# Nanobody variants against bacterial ribosomal protein uL18

The target was bacterial large ribosomal subunit protein uL18: MKKQSKLQRKRRVRAKVSGTSTRPRLSVFRSSKFIYAQIIDDTKSKTLVSFSSRNLPAKVAKIAKTEVAGLVGEELAKRAKRKKITKVVFDRGSYKYHGRIEALAEGARKGGLKF

The starting nanobody, numbered sequentially, was: QVQLVESGGGLVQPGGSLRLSCAASGFSLDDDEIDLLGWFRQAPGQGLEAVAAILPKFDYNYYADSVKGRFTISRDNSKNTLYLQMNSLRAEDTAVYYCAADTDEDSDDLGSFEYWGQGTLVTVSS

Predicted complex (target, then binder):
Amino acid sequence: MKKQSKLQRKRRVRAKVSGTSTRPRLSVFRSSKFIYAQIIDDTKSKTLVSFSSRNLPAKVAKIAKTEVAGLVGEELAKRAKRKKITKVVFDRGSYKYHGRIEALAEGARKGGLKF
Amino acid sequence: QVQLVESGGGLVQPGGSLRLSCAASGFSLDDDEIDLLGWFRQAPGQGLEAVAAILPKFDYNYYADSVKGRFTISRDNSKNTLYLQMNSLRAEDTAVYYCAADTDEDSDDLGSFEYWGQGTLVTVSS
Repeated sequence: MKKQSKLQRKRRVRAKVSGTSTRPRLSVFRSSKFIYAQIIDDTKSKTLVSFSSRNLPAKVAKIAKTEVAGLVGEELAKRAKRKKITKVVFDRGSYKYHGRIEALAEGARKGGLKF
Repeated sequence: QVQLVESGGGLVQPGGSLRLSCAASGFSLDDDEIDLLGWFRQAPGQGLEAVAAILPKFDYNYYADSVKGRFTISRDNSKNTLYLQMNSLRAEDTAVYYCAADTDEDSDDLGSFEYWGQGTLVTVSS
């Protein structure tokens, strides 16, 4: 009973999204102050594109606090387009698809990424 | 001798429209160093509020939730002028409106913009 639940939780933790060279993985990380995004080719263990809210001018991040995640997603997508990356697999990690994670994803779609 | 000069304020009835202008001299509004061009307002007894801003490096326009769908920020680089079109005005839009520009990426202090205008009063009243 309890051992079965523990094993099921381990299986869910191991079920991770993986990307390829033709459809790399859009990975997000969120701290209390910042949000980060990377596009990763898992077959080469290589980050192809990255952008974070730390790269925004400080006043912008303060004024547009609720927009920041969307701006990060949109800018990541524009940078990906310059590298001819248009299709990704979205990896929300252990985060729910809500709030800043959702805003980042919607920004990335607005900027031209498909997923 | 950098200067920002606002104009276009005045008295208007609720539901009315105004267009604010901010003429820049001594620098170009399309200068690559500009991180933020914006309109800010301060109502009596209140702090400074960001109303709308252009983020040139991101090709993005910010609007406060209270003005989305009613206000439009724009600029005309040939006239070196920033605009705020204000439609469907409400009593709570009454404030002194300031134009500001900034090149300092590292400061988050909204009271320390590099360039401020003198302000133009907008009064929305019957």

All structures, and all gains, losses and ties in affinity, were computed rather than measured.

## CDR1 and CDR3 around target Lys59 and Ile63

The first mutant changed Leu36 to Asp in CDR1, where the leucine lay against target Ile63. Predicted affinity was lower, and no reliable pose emerged. A carboxylate was probably a poor neighbour for that hydrophobic side chain.

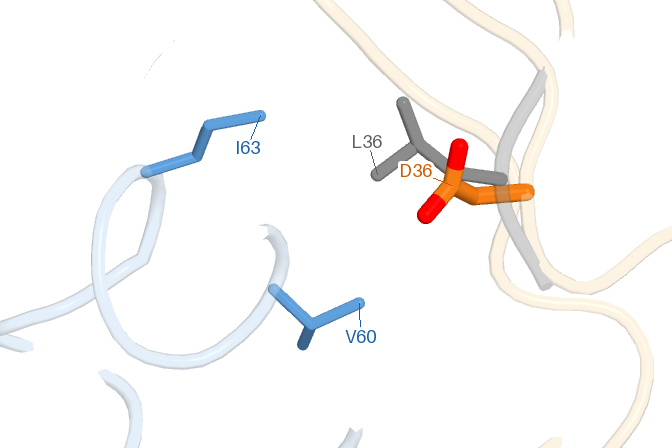
Leu36 to Asp overlaid on the earlier pose, with the old side chain gray, the new one orange, and target Val60 and Ile63 blue. Dashes in these pictures mark polar contacts in a single prediction; the text goes by what most predictions agree on, which may be fewer bonds.

In CDR3, Ser107 to Ile replaced a residue whose backbone hydrogen-bonded to that of target Lys59. This also lowered predicted affinity. The pose was uncertain, but a branched side chain may have distorted the loop.

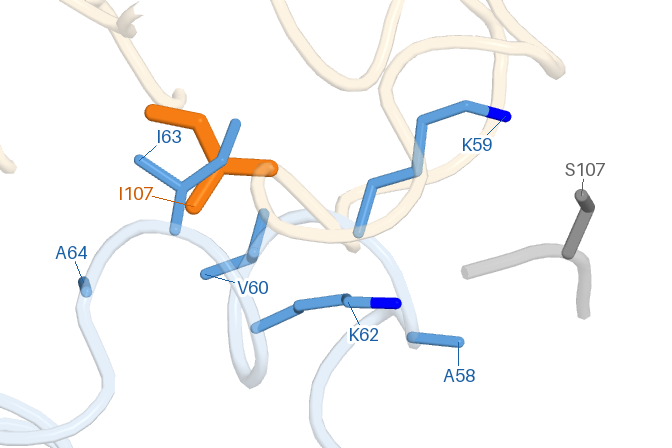
Ser107 to Ile on the earlier pose, near target Ala58, Lys59 and Lys62.

Asp109 to Phe altered a CDR3 residue that only grazed target Lys59. Predicted affinity was higher, and this mutant became the current lead. The phenylalanine hardly reached the target either, but binder Asp104 and Ser112 gained hydrogen bonds to Lys59, and binder Leu110 met target Lys62. Binder Leu36 lost its contact with Ile63, and binder Asp108 its hydrogen bond to Lys62. The benefit was probably indirect, through the loop's conformation.

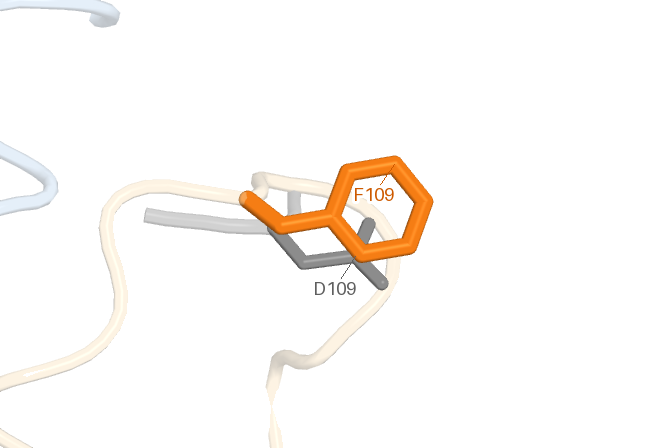
Asp109 to Phe, with no target residue close enough to draw.

On that background, Ser107 to Phe revisited the serine and its backbone hydrogen bond to target Lys59. Predicted affinity was much lower. No dependable pose was found; the ring may have been too bulky where the chains ran so close.

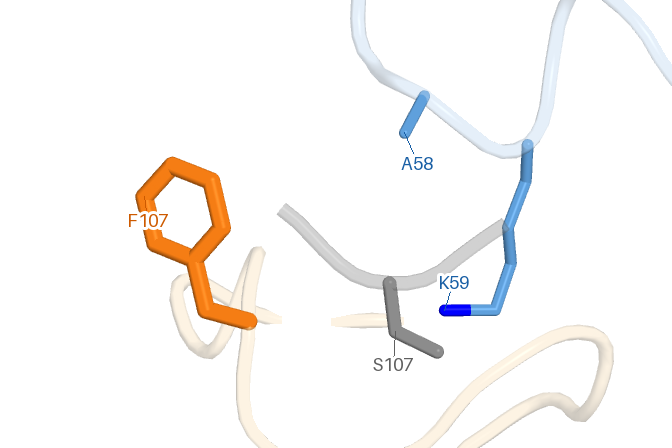
Ser107 to Phe on the earlier pose, beside target Ala58 and Lys59.

Phe113 to Tyr added a hydroxyl to a CDR3 ring resting on target Lys59 and Ile63. The result was far lower predicted affinity, without a trustworthy pose. Perhaps the hydroxyl lacked room or a hydrogen-bonding partner.

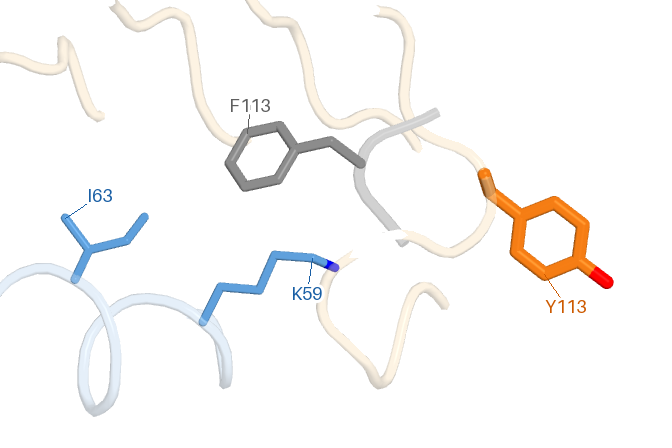
Phe113 to Tyr on the earlier pose, with target Lys59 and Ile63.

## CDR2 along the target helix from Glu67 to Lys78

Binder Asp59, at the edge of contact with target Lys78, was changed to Gln. Predicted affinity came out lower, and the pose was unresolved. Losing a long-range attraction to the lysine could have mattered, though so marginal a contact explained little.

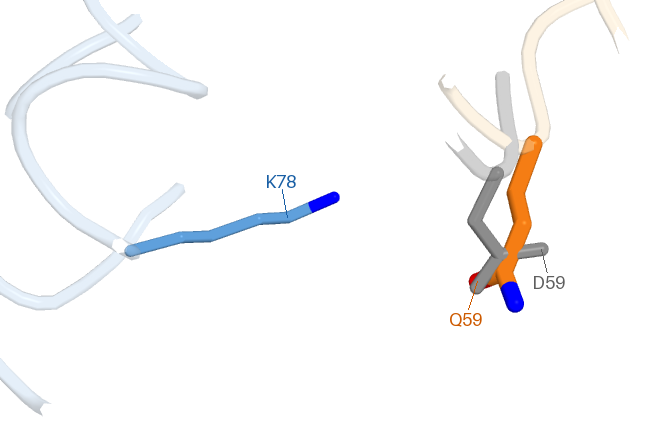
Binder Asp59 to Gln, near target Lys78.

Tyr62 to Phe removed the hydroxyl from a binder residue that touched target Ile63, Ala64 and Glu67 and hydrogen-bonded to the Ile63 backbone. Predicted affinity was essentially unchanged, so the current lead stayed. The ring kept its packing partners, suggesting that the hydrogen bond had contributed little.

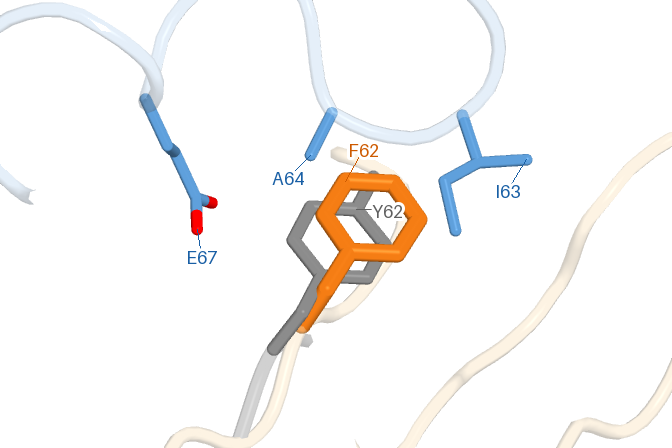
Tyr62 to Phe, with target Ile63, Ala64 and Glu67.

Nearby, Tyr60 to His replaced a binder ring leaning on target Leu71. This mutant had lower predicted affinity. Histidine kept that contact and hydrogen-bonded to target Glu67, but binder Tyr62 and Asp104 lost their hydrogen bonds to the target. The new bond apparently did not make up for those losses or the smaller ring.

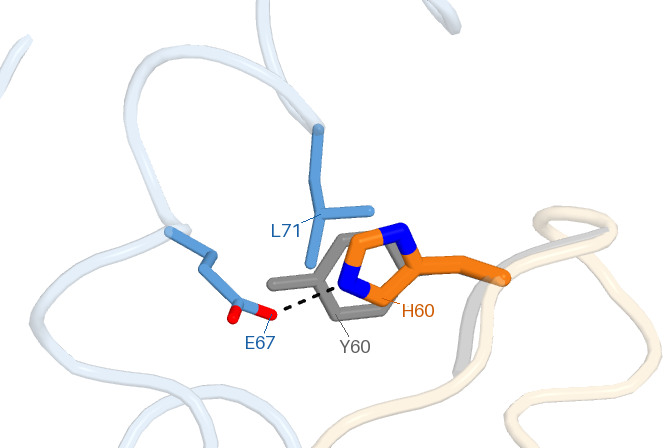
Tyr60 to His beside target Glu67 and Leu71, with the old binder laid onto the new pose.

## The CDRs around target Pro57 to Ala64

Ser107 to Pro was another mutation at the backbone contact with target Lys59. Predicted affinity was sharply lower, and the complex could not be placed reliably. Proline lacks an amide hydrogen and restricts the main chain; together with Ile and Phe, it suggested that this loop needed a small, adaptable residue.

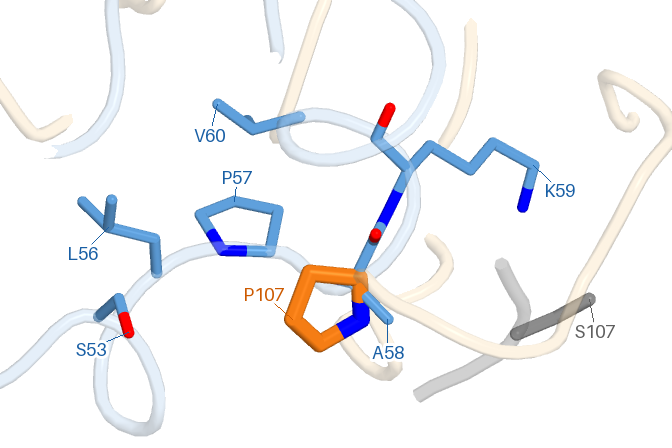
Ser107 to Pro on the earlier pose, near target Pro57, Ala58 and Lys59.

In CDR2, Leu55 to Ile reshaped the side chain touching target Val60. Predicted affinity was lower. With no firm pose, one could only infer that branching nearer the backbone spoiled the fit.

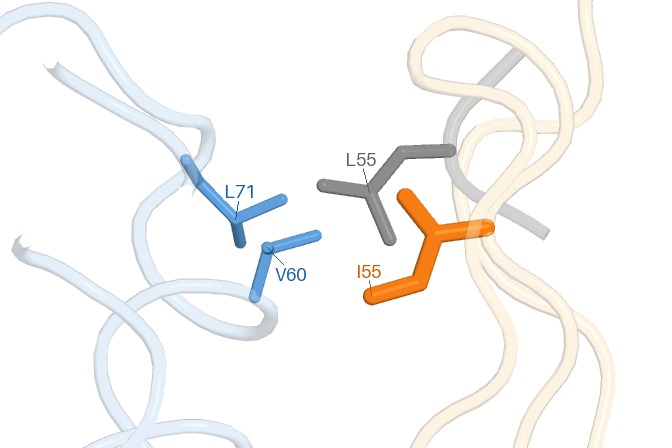
Leu55 to Ile, with target Val60 and Leu71.

Next came Leu36 to Tyr; in the current lead, this leucine sat against target Lys59. Predicted affinity was much lower, and the binding geometry was unclear. The phenol ring may have overfilled the space.

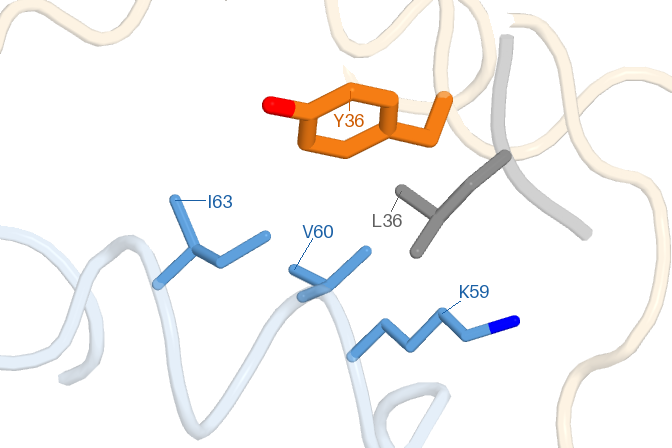
Leu36 to Tyr, beside target Lys59, Val60 and Ile63.

Phe58 to Trp enlarged a CDR2 residue nestled among target Phe51, Leu56, Pro57 and Glu75, with a backbone hydrogen bond to Lys78. It gave far lower predicted affinity and no convincing pose. A pocket that suited phenylalanine was probably too tight for indole.

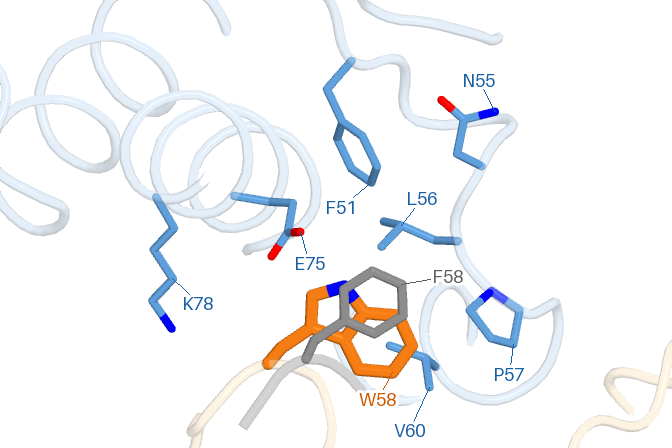
Phe58 to Trp, among target Phe51, Leu56, Pro57, Glu75 and Lys78.

Tyr62 to Arg exchanged the ring lying across target Ile63, Ala64 and Glu67 for a flexible cation. Despite the nearby glutamate, predicted affinity was much lower. The pose was doubtful, but the site seemed to prefer nonpolar packing to a complementary charge.

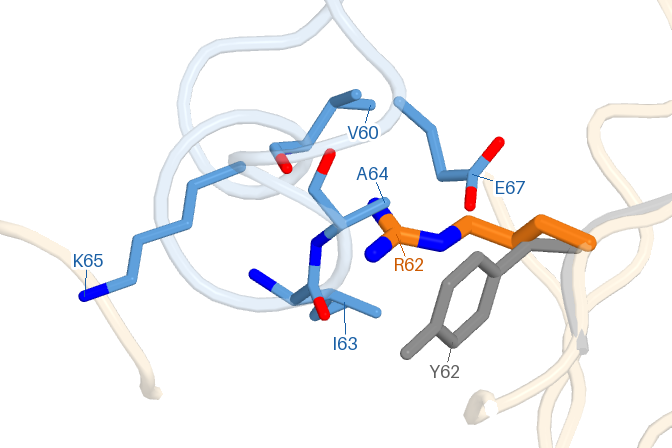
Tyr62 to Arg on the earlier pose, near target Ile63, Ala64 and Glu67.

Leu36 to His put an imidazole where leucine had met target Lys59. Predicted affinity was again far lower, with no settled pose. Asp, Tyr and His all added polarity and changed the shape, so an aliphatic side chain was likely preferred.

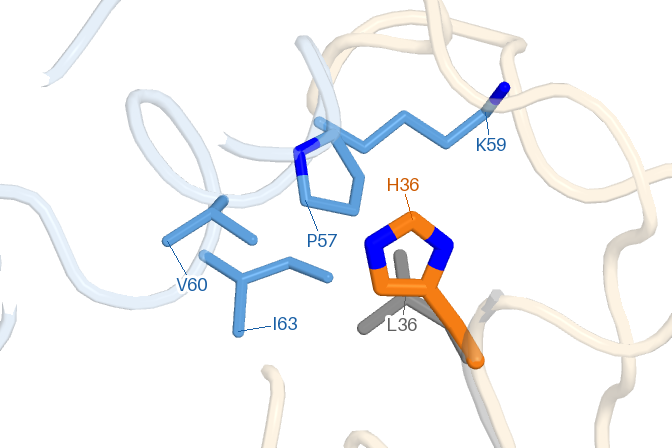
Leu36 to His on the earlier pose, with target Pro57, Lys59, Val60 and Ile63.

Tyr62 to Val shortened the side chain that covered target Ile63, Ala64 and Glu67 and bonded to the Ile63 backbone. Predicted affinity was much higher, and this mutant, which retained Phe109, became the current lead. Valine touched target Ala64, Glu67 and Leu71. Binder Leu36, Ala53 and Tyr60 reached target Pro57, Ile63 and Glu74, respectively, although binder Phe58 left Pro57 and Phe113 left Ile63. Binder Asp65 also no longer sat near the like charge of Glu67. The compact side chain probably let the surfaces settle together better.

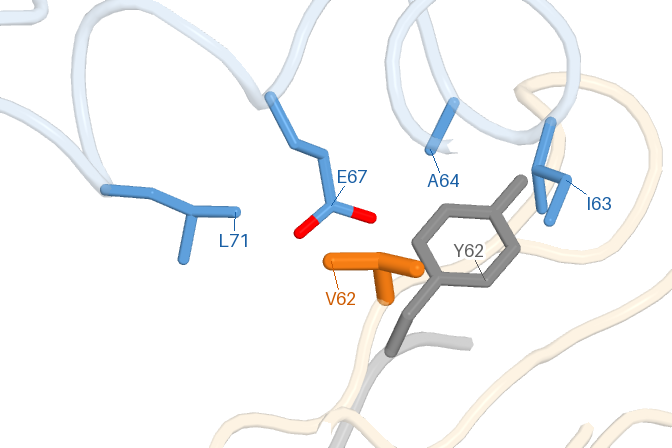
Tyr62 to Val, with target Ile63, Ala64, Glu67 and Leu71.

Phe113 to Glu placed an acid where the ring still lay along target Lys59. Predicted affinity ended up far lower, and no credible pose showed a salt bridge. As with tyrosine here, added polarity seemed costly, perhaps because the ring's partner was the lysine's hydrocarbon stem.

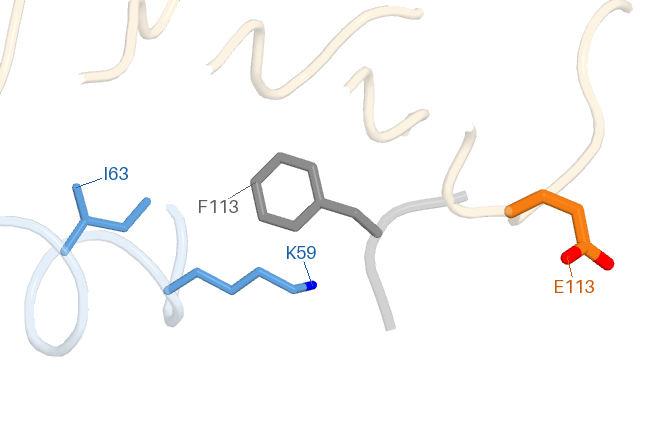
Phe113 to Glu on the earlier pose, beside target Lys59 and Ile63.

In CDR1, Asp35 to Ala trimmed a residue touching target Pro57. Predicted affinity was higher, and Ala35 joined Val62 and Phe109 in the current lead. Alanine kept the proline contact, while binder Glu105 lost its own, and binder Asp104 traded its backbone hydrogen bond to target Lys59 for a salt bridge. Removing a charge beside the nonpolar proline plausibly reduced the cost of shedding water.

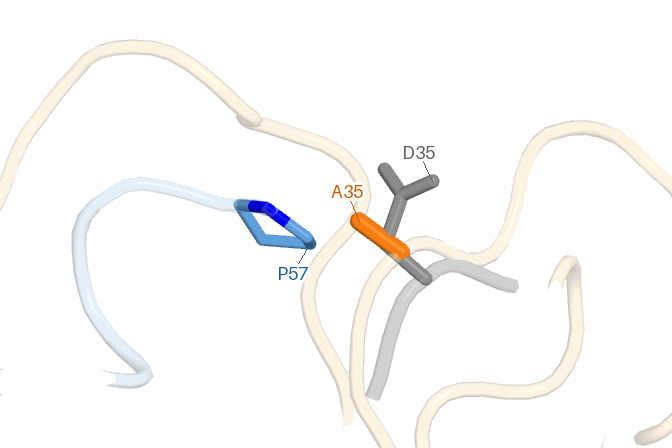
Asp35 to Ala, next to target Pro57.

Val62 to Tyr restored the original ring where valine contacted target Ala64, Glu67 and Leu71. Predicted affinity was much lower. Tyrosine recovered its packing and hydrogen bond with target Ile63 but missed Leu71, and binder Ala53 lost Ile63. Binder Tyr60 gained a hydrogen bond to Glu67 while losing target Glu74 and its bond to the Glu75 backbone. This supported the idea that the ring kept its neighbours from fitting well.

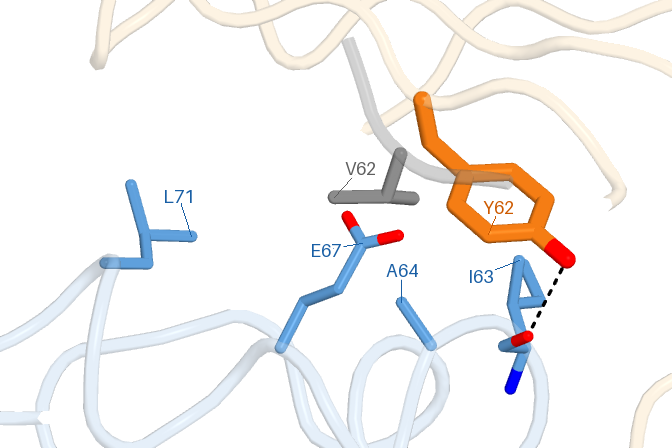
Val62 to Tyr, with target Ile63, Ala64, Glu67 and Leu71.

## The whole interface

The best design combined Asp35 to Ala, Tyr62 to Val and Asp109 to Phe, and had much higher predicted affinity than the start, with a confidently modelled interface: QVQLVESGGGLVQPGGSLRLSCAASGFSLDDDEIALLGWFRQAPGQGLEAVAAILPKFDYNVYADSVKGRFTISRDNSKNTLYLQMNSLRAEDTAVYYCAADTDEDSDFLGSFEYWGQGTLVTVSS

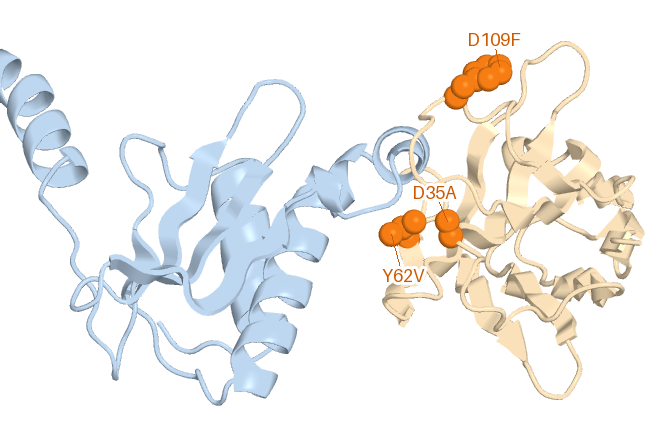
The final complex, with the target pale blue, the binder pale orange and the mutated side chains as orange spheres.

The predictions favored a binder that surrounded target Lys59, with Leu36, Leu110 and Phe113 supplying nonpolar packing, Asp102 and Asp104 salt bridges, and Ser107 and Ser112 hydrogen bonds. They preferred a small, neutral residue at binder position 35 against target Pro57, and Phe over Asp at 109, probably for loop shape.

In CDR2, they favored Leu55 against target Val60, Phe58 against target Phe51 and Leu56, Tyr60 along the helix, and a compact hydrophobic residue at 62. They argued against polar replacements at binder positions 36 and 113, bulk or proline at 107, Trp at 58, Gln for Asp59, and a ring or arginine at 62. Close nonpolar fit generally fared better than a charge placed opposite a charged target residue.